# Designing a minibinder for Mycoplasma ATP synthase subunit delta

Target sequence: MNNEVIYNYGLAMFELAKEENQIDIFYDQLNDIEKSLEEEQGFLKVLNSYSLDNEIKYKLIDEVFGDFNQQIINFLKVSSKNHVVNKIINIINAYKAIYYDTKKIKIGYIYTSQSISLEQINELQKAYSHKYQINLKLKNRIDPKLLGGIKIVIDDIVVDNTILNQIEKLKESILND

Starting binder sequence: MSRKPKVTEEDKEEFLEYISEHPISDQVFILLLNAFELFGIDEAKEIYERYLEEGPEAEIELIKELIRYMN

Predicted complex (target, then binder):
């Protein structure tokens, strides 16, 4: 039930973007909105308020996001009017899932003990995209249990160059000798 | 839909009675009220009838129209 609402808004947004040949622009701007809302969660509470007039909420949306695509601004206004603001981030992620599927983009993960730079992520992304002949997007995940090195997971492909795995392989080698 | 019809309380009461014949979700009810406010009673009734016939496909199109024409 909630998943149907999220998917319907996400698909509606994607179809609007596709009709105007703007799926990439929507992707970039929806990512910026998601980041802004995660950094400033009080804004979502204001938009979800029943005590503020919609015109006040629309003015706030215009002040914060006025340089964005008009249909994205309208999406925020419709969400505020209909009190589905608590689903905006989920709707953005539904749009992005449809976008990735349309672009044939595979999502993979880089597991490290400490965060790595965007430049390092981009270098790995280019290398593994070329190696496996896929359109890859890599995201860094921090796993403090890793002792060092990196682990990359793309669907069922696992490249594990962590110190923890190297210790485990050494243990297995000793036990099987 | 560059034109914004003037809606009356009588039209609203008529529309609410019109859509009360079948149970609909709160989300679809809100979308239909938005359609009434934006497009007027005649178009909102047509949208309601299409939703009864087509379900989710009509709901997605309604969301698109609302986003496209929201001021």
């Amino acid at each position: 039930m909630n998943n149907e609402v999220i998917y319907n808004y996400g698909l509606a947004m994607f179809e609007l973007a596709k009709e105007e040949n703007q799926i990439d622009i929507f992707y970039d701007q929806l990512n910026d909105i998601e980041k802004s809302l995660e950094e400033e969660q009080g804004f979502l509470k204001v938009l979800n308020s029943y005590s503020l007039d919609n015109e006040i909420k629309y003015k706030l949306i215009d002040e914060v996001f006025g340089d964005f695509n008009q249909q994205i601004i309208n999406f925020l206004k419709v969400s505020s009017k209909n009190h589905v603001v608590n689903k905006i981030i989920n709707i953005i992620n539904a749009y992005k899932a449809i976008y990735y599927d349309t672009k044939k983009i595979k999502i993979g993960y880089i597991y490290t003990s400490q965060s790595i730079s965007l430049e390092q992520i981009n270098e790995l992304q280019k290398a593994y995209s070329h190696k496996y002949q896929i359109n890859l997007k890599l995201k860094n995940r921090i796993d403090p249990k890793l002792l060092g090195g990196i682990k990359i997971v793309i669907d069922d492909i696992v490249v594990d160059n962590t110190i923890l795995n190297q210790i485990e392989k050494l243990k297995e080698s000793i036990l099987n000798d | 839909m560059s034109r914004k019809p003037k809606v009356t309380e009588e039209d609203k009461e008529e529309f609410l009675e019109y859509i009360s014949e079948h149970p609909i979700s709160d989300q679809v009810f809100i979308l239909l009220l938005n359609a009434f406010e934006l497009f007027g009673i005649d178009e909102a009734k047509e949208i309601y009838e299409r939703y009864l016939e087509e379900g989710p496909e009509a709901e997605i199109e309604l969301i698109k129209e609302l986003i496209r024409y929201m001021n």

All structures and outcomes here come from computer prediction, and none has been confirmed by experiment.

## Helix 4 and its neighbors

Is K to Q at binder position 64 predicted to raise affinity?

Result: No, predicted affinity falls. K64 lies against the target's A12, E15 and L16 and forms salt bridges with E15 and E19. Neutral glutamine keeps only A12 and L16. The lost charge pairing may contribute, with too little gained in return.

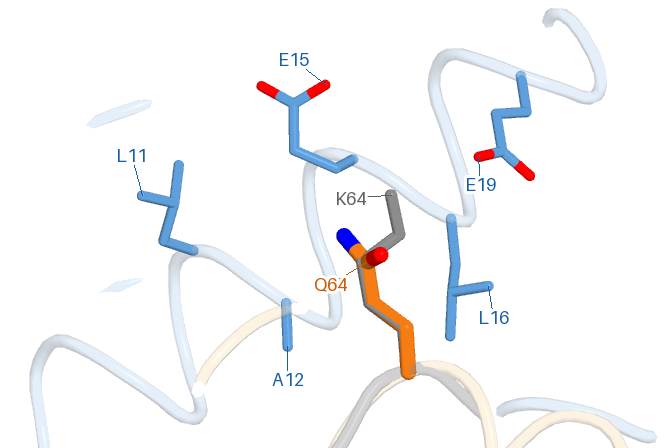
K to Q at binder position 64 beside target A12, E15, L16 and E19, with the old side chain gray, the new one orange and the target blue. The close-ups each come from a single predicted structure, whose polar contacts are dashed; the discussion ignores those that don't recur across predictions.

Evaluate I to L at position 30, N to H at 34, I to S at 63 and M to R at 70: better, worse or equivalent?

Result: A far worse predicted binder, with no reliable placement on the target. In the current lead, I30 and N34 of helix 2 meet target N82, I63 covers N8, Y9 and A12, and the loop residue M70 rests on N74, K77 and V78. Losing hydrophobic packing could be costly, but no single change can be blamed.

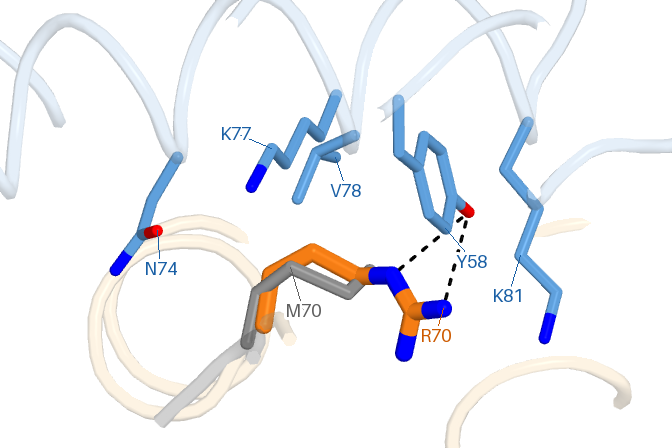
M to R at position 70, with target N74, K77, V78 and K81.

Does the mutant with I to E at position 60 and R to E at 68 bind more tightly or more loosely than the current lead?

Result: Far more loosely, by prediction, and its position is uncertain. I60 had covered target N8, L11 and A12, while R68 paired with E19. The changes would put charge on a largely nonpolar patch and set acid against acid; either could hurt.

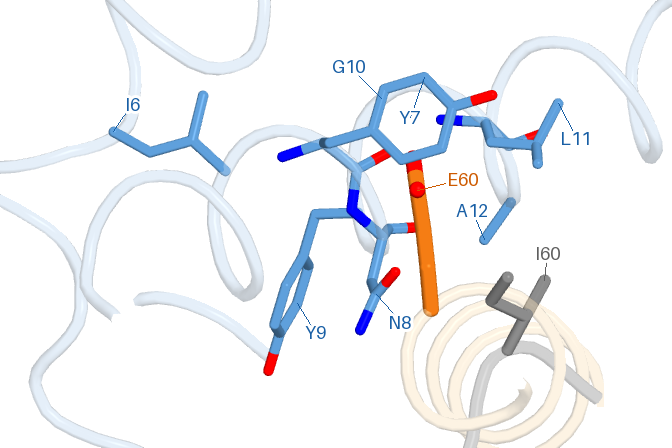
I to E at position 60, overlaid on the earlier design's pose, with target N8, L11 and A12.

After I to V at position 63, how well is the binder expected to bind?

Result: Probably less well. Valine still touches target Y9 and A12 but no longer reaches N8, suggesting that isoleucine's extra carbon helps fill this site.

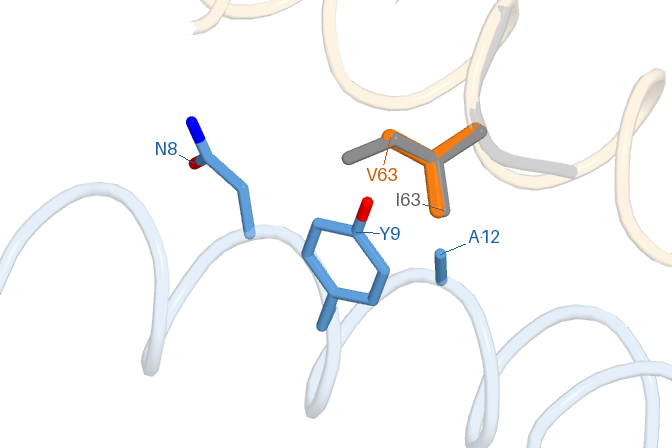
I to V at position 63, with target N8, Y9 and A12.

## Around target V78, K81 and N82

Do L to A at position 31 and N to S at 34 together raise affinity?

Result: Yes, predicted affinity improves, and this mutant becomes the current lead. L31 only grazed target Y9 and N82, and alanine grazes just N82. S34 keeps asparagine's contact with K81 and hydrogen bond to N82. Binder L66 now meets target V78, so the smaller side chains may let the helices settle differently.

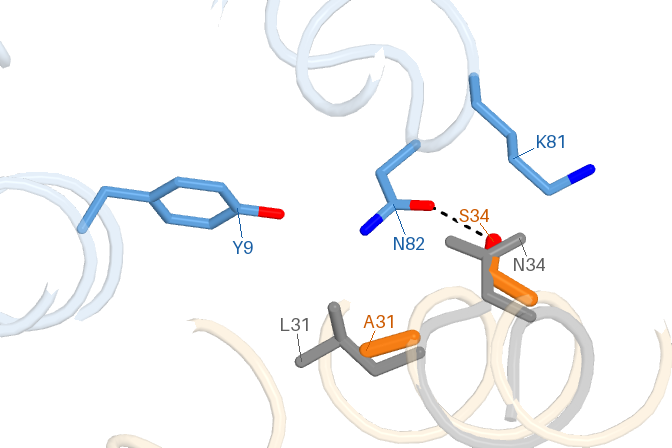
L to A at position 31 and N to S at 34, with target Y9, K81 and N82.

Evaluate L to Q at position 66: better, worse or equivalent?

Result: Far worse in the prediction, with no dependable binding arrangement. Leucine on helix 4 made a hydrophobic contact with target V78. A polar amide may suit that spot less well, at least in this sequence.

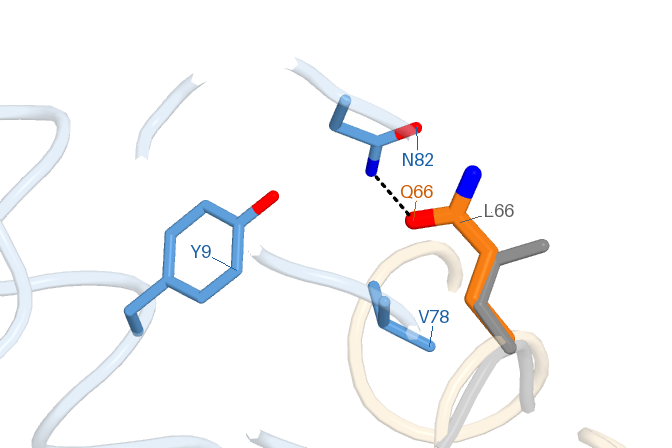
L to Q at position 66, with target Y9, V78 and N82.

Does S to N at position 34 tighten or loosen binding?

Result: It is predicted to loosen it. Both residues touch target K81 and hydrogen-bond to N82, so the contacts do not explain the difference. This reversal does show that serine is favored over asparagine when A31 is present.

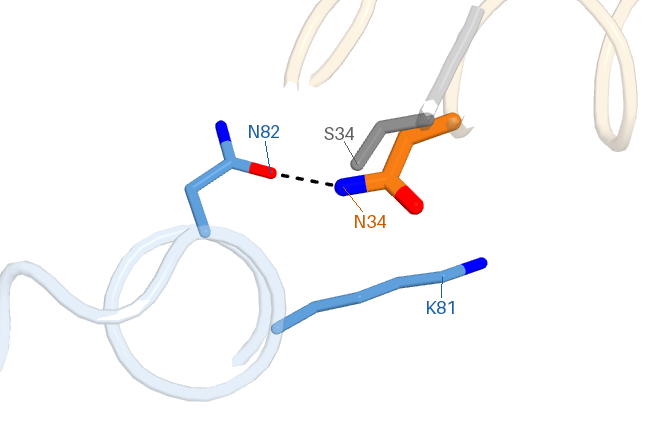
S to N at position 34, with target K81 and N82.

## Around target V5 and N8

After P to Q at position 56, how well is the binder expected to bind?

Result: Probably better, and the mutant becomes the current lead. Proline on helix 4 had no consistent contact with the target. Glutamine lies against target N8 and hydrogen-bonds to it, an amide pairing that plausibly explains the gain.

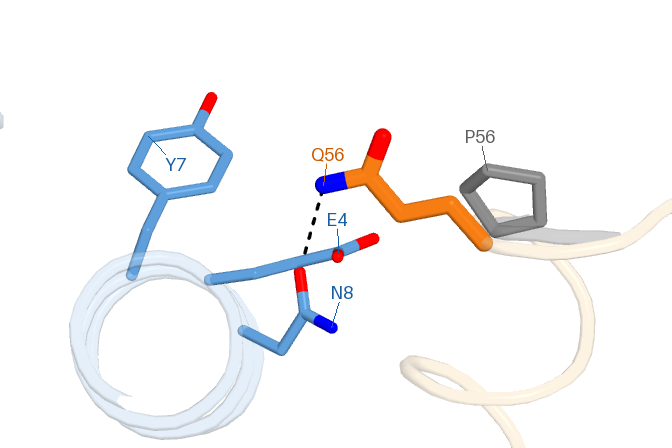
P to Q at position 56, with target E4, Y7 and N8.

Do Q to D at position 27, F to R at 29, A to E at 31 and S to T at 34 raise affinity?

Result: Yes, predicted affinity improves, and all four helix 2 changes enter the current lead. Position 27 stays on target V5 but trades contact with V84 and a hydrogen bond to the N82 backbone for a salt bridge with K87. Position 29 remains off the interface, E31 only brushes V5, Y9 and N82, and T34 preserves serine's contacts. The salt bridge may help, but its effect is not isolated.

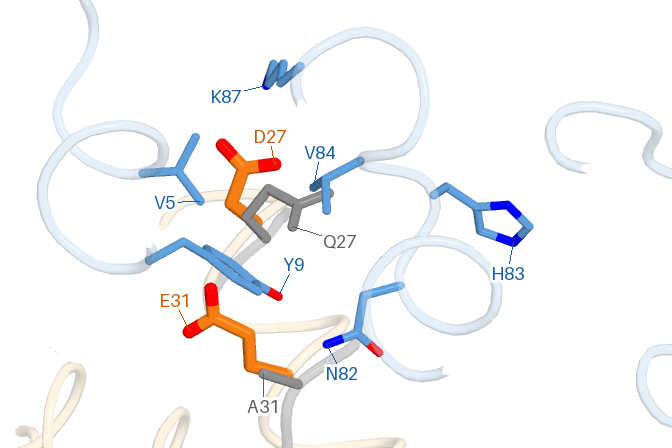
Q to D at position 27 and A to E at 31, with target V5, Y9, N82 and K87.

## Along helix 4 and its flanking contacts

Evaluate R to K at position 68: better, worse or equivalent?

Result: Predicted to be equivalent, so the current lead keeps R68. Lysine retains the salt bridge to target E19 and adds contact with L16. Either positive side chain appears to serve.

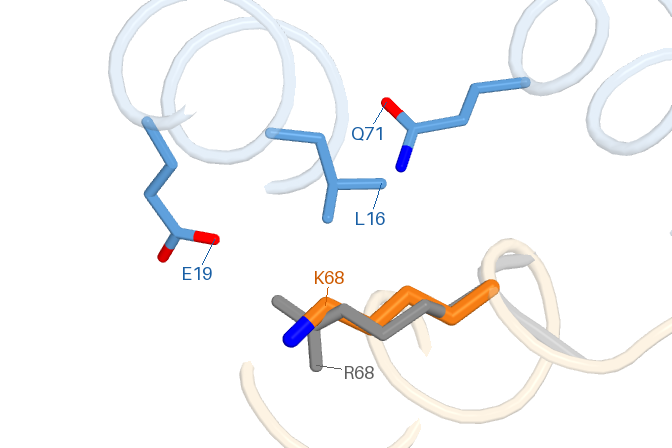
R to K at position 68, with target L16, E19 and Q71.

Do D to H at position 27, Q to P at 56, I to V at 60 and L to Q at 66 tighten or loosen binding?

Result: The prediction is looser binding. H27 touches target M1 and V5 but loses the K87 salt bridge, P56 gives up the N8 hydrogen bond, and V60 keeps isoleucine's partners. Q66 touches V78 and hydrogen-bonds to N82, so glutamine can be accommodated here after all. Binder E31 gains a hydrogen bond to target Y9, and M70 swaps K81 for Y58. The decline fits the earlier preference for Q56, though the other changes may share responsibility.

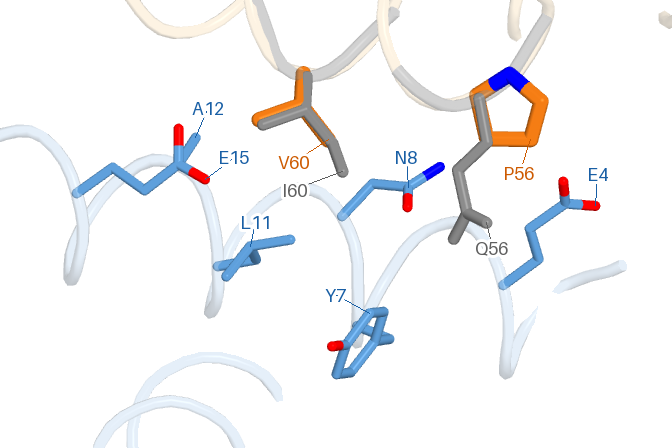
I to V at position 60 and Q to P at 56, with target E4, N8, L11 and A12.

After I to T at position 63 and M to E at 70, how well is the binder expected to bind?

Result: Probably far less well, with no trustworthy fit. I63 had covered target N8, Y9 and A12, and M70 had lain along N74, K77, V78 and K81. Both replacements are more polar, and lost packing may outweigh any attraction between glutamate and those lysines.

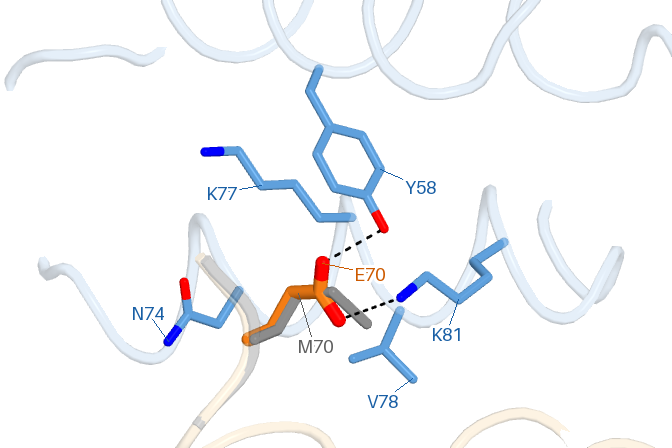
M to E at position 70, with target N74, K77, V78 and K81.

Do E to Y at position 37, L to H at 66, M to G at 70 and N to Q at 71 raise affinity?

Result: No, predicted affinity drops sharply and the docking is uncertain. Tyrosine cannot replace E37's salt bridge to target K81, histidine is more polar than the leucine on V78, and glycine removes M70's side chain. N71 only skimmed Y58 and K77. These effects cannot be separated.

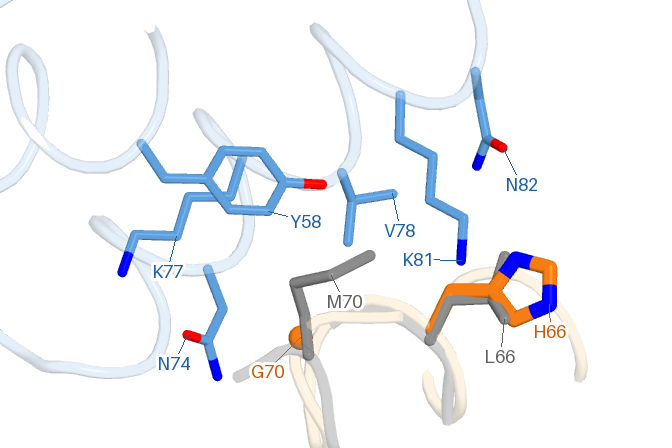
M to G at position 70 and L to H at 66, with target N74, K77, V78 and N82.

Evaluate E to D at position 37 with K to V at 64: better, worse or equivalent?

Result: About equivalent in the prediction, so the current lead stands. D37 keeps the salt bridge to target K81 and also lies against it. V64 retains A12 and L16 but loses the bridges to E15 and E19. Meanwhile binder R68 gains contact with L16, and binder E61 no longer sits near the like-charged E15. Valine's hydrophobicity or D37 may compensate, so K64's bridges are not indispensable.

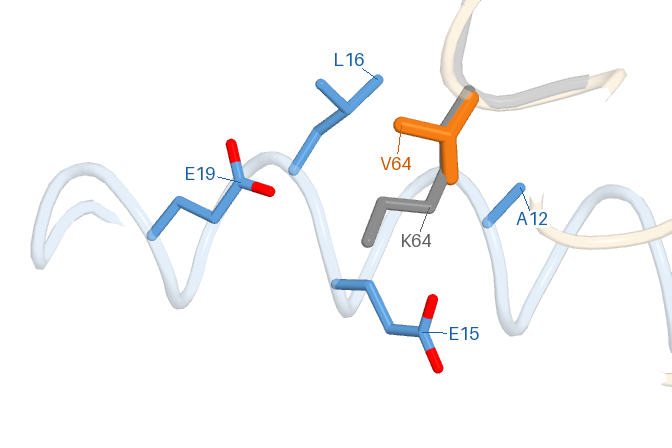
K to V at position 64, with target A12, E15, L16 and E19.

Do Q to M at position 56 and K to D at 64 tighten or loosen binding?

Result: Binding is predicted to be far looser, with no convincing placement. Methionine cannot reproduce glutamine's hydrogen bond to target N8, and aspartate would face the acidic E15 and E19. Repulsion is plausible, but neither change is tested alone.

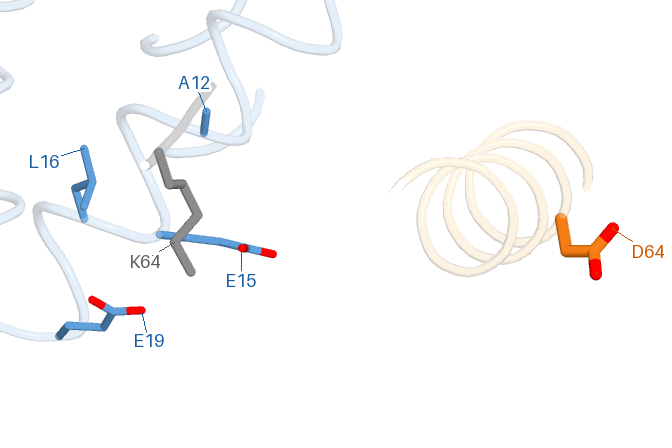
K to D at position 64, overlaid on the earlier design's pose, with target A12, E15, L16 and E19.

## What this target wants from a binder

The best design carries D27, R29, E31, T34 and Q56. Its modelled interface is confident, and it is predicted to bind far better than the start.

Its sequence: MSRKPKVTEEDKEEFLEYISEHPISDDVRIELLTAFELFGIDEAKEIYERYLEEGQEAEIELIKELIRYMN

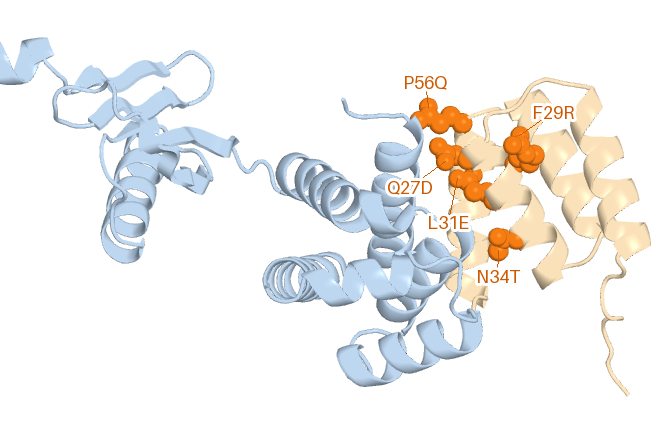
The final complex, with the target pale blue, the binder pale orange and side chains that differ from the start as orange spheres.

The predictions favor a hydrophobic face on helix 4 and the loop after it. Binder I60 and I63 cover the target patch around N8 and A12, while L66 and M70 meet V78. I67, never varied, reaches M13, L16 and F75.

Around that face, they favor polar partners: Q56 for target N8, serine or threonine at 34 for N82, acids at 27 and 37 near K87 and K81, and positive residues at 64 and 68 near E15 and E19. Support is clearest for Q56 and S34, which are compared in single changes.

The predictions argue against shortening I63, placing glutamine alone at 64 or 66, and returning to N34 or P56. Acids at 60, 64 or 68, polar residues at 63 and replacements for M70 also look risky, although that evidence comes only from combined changes.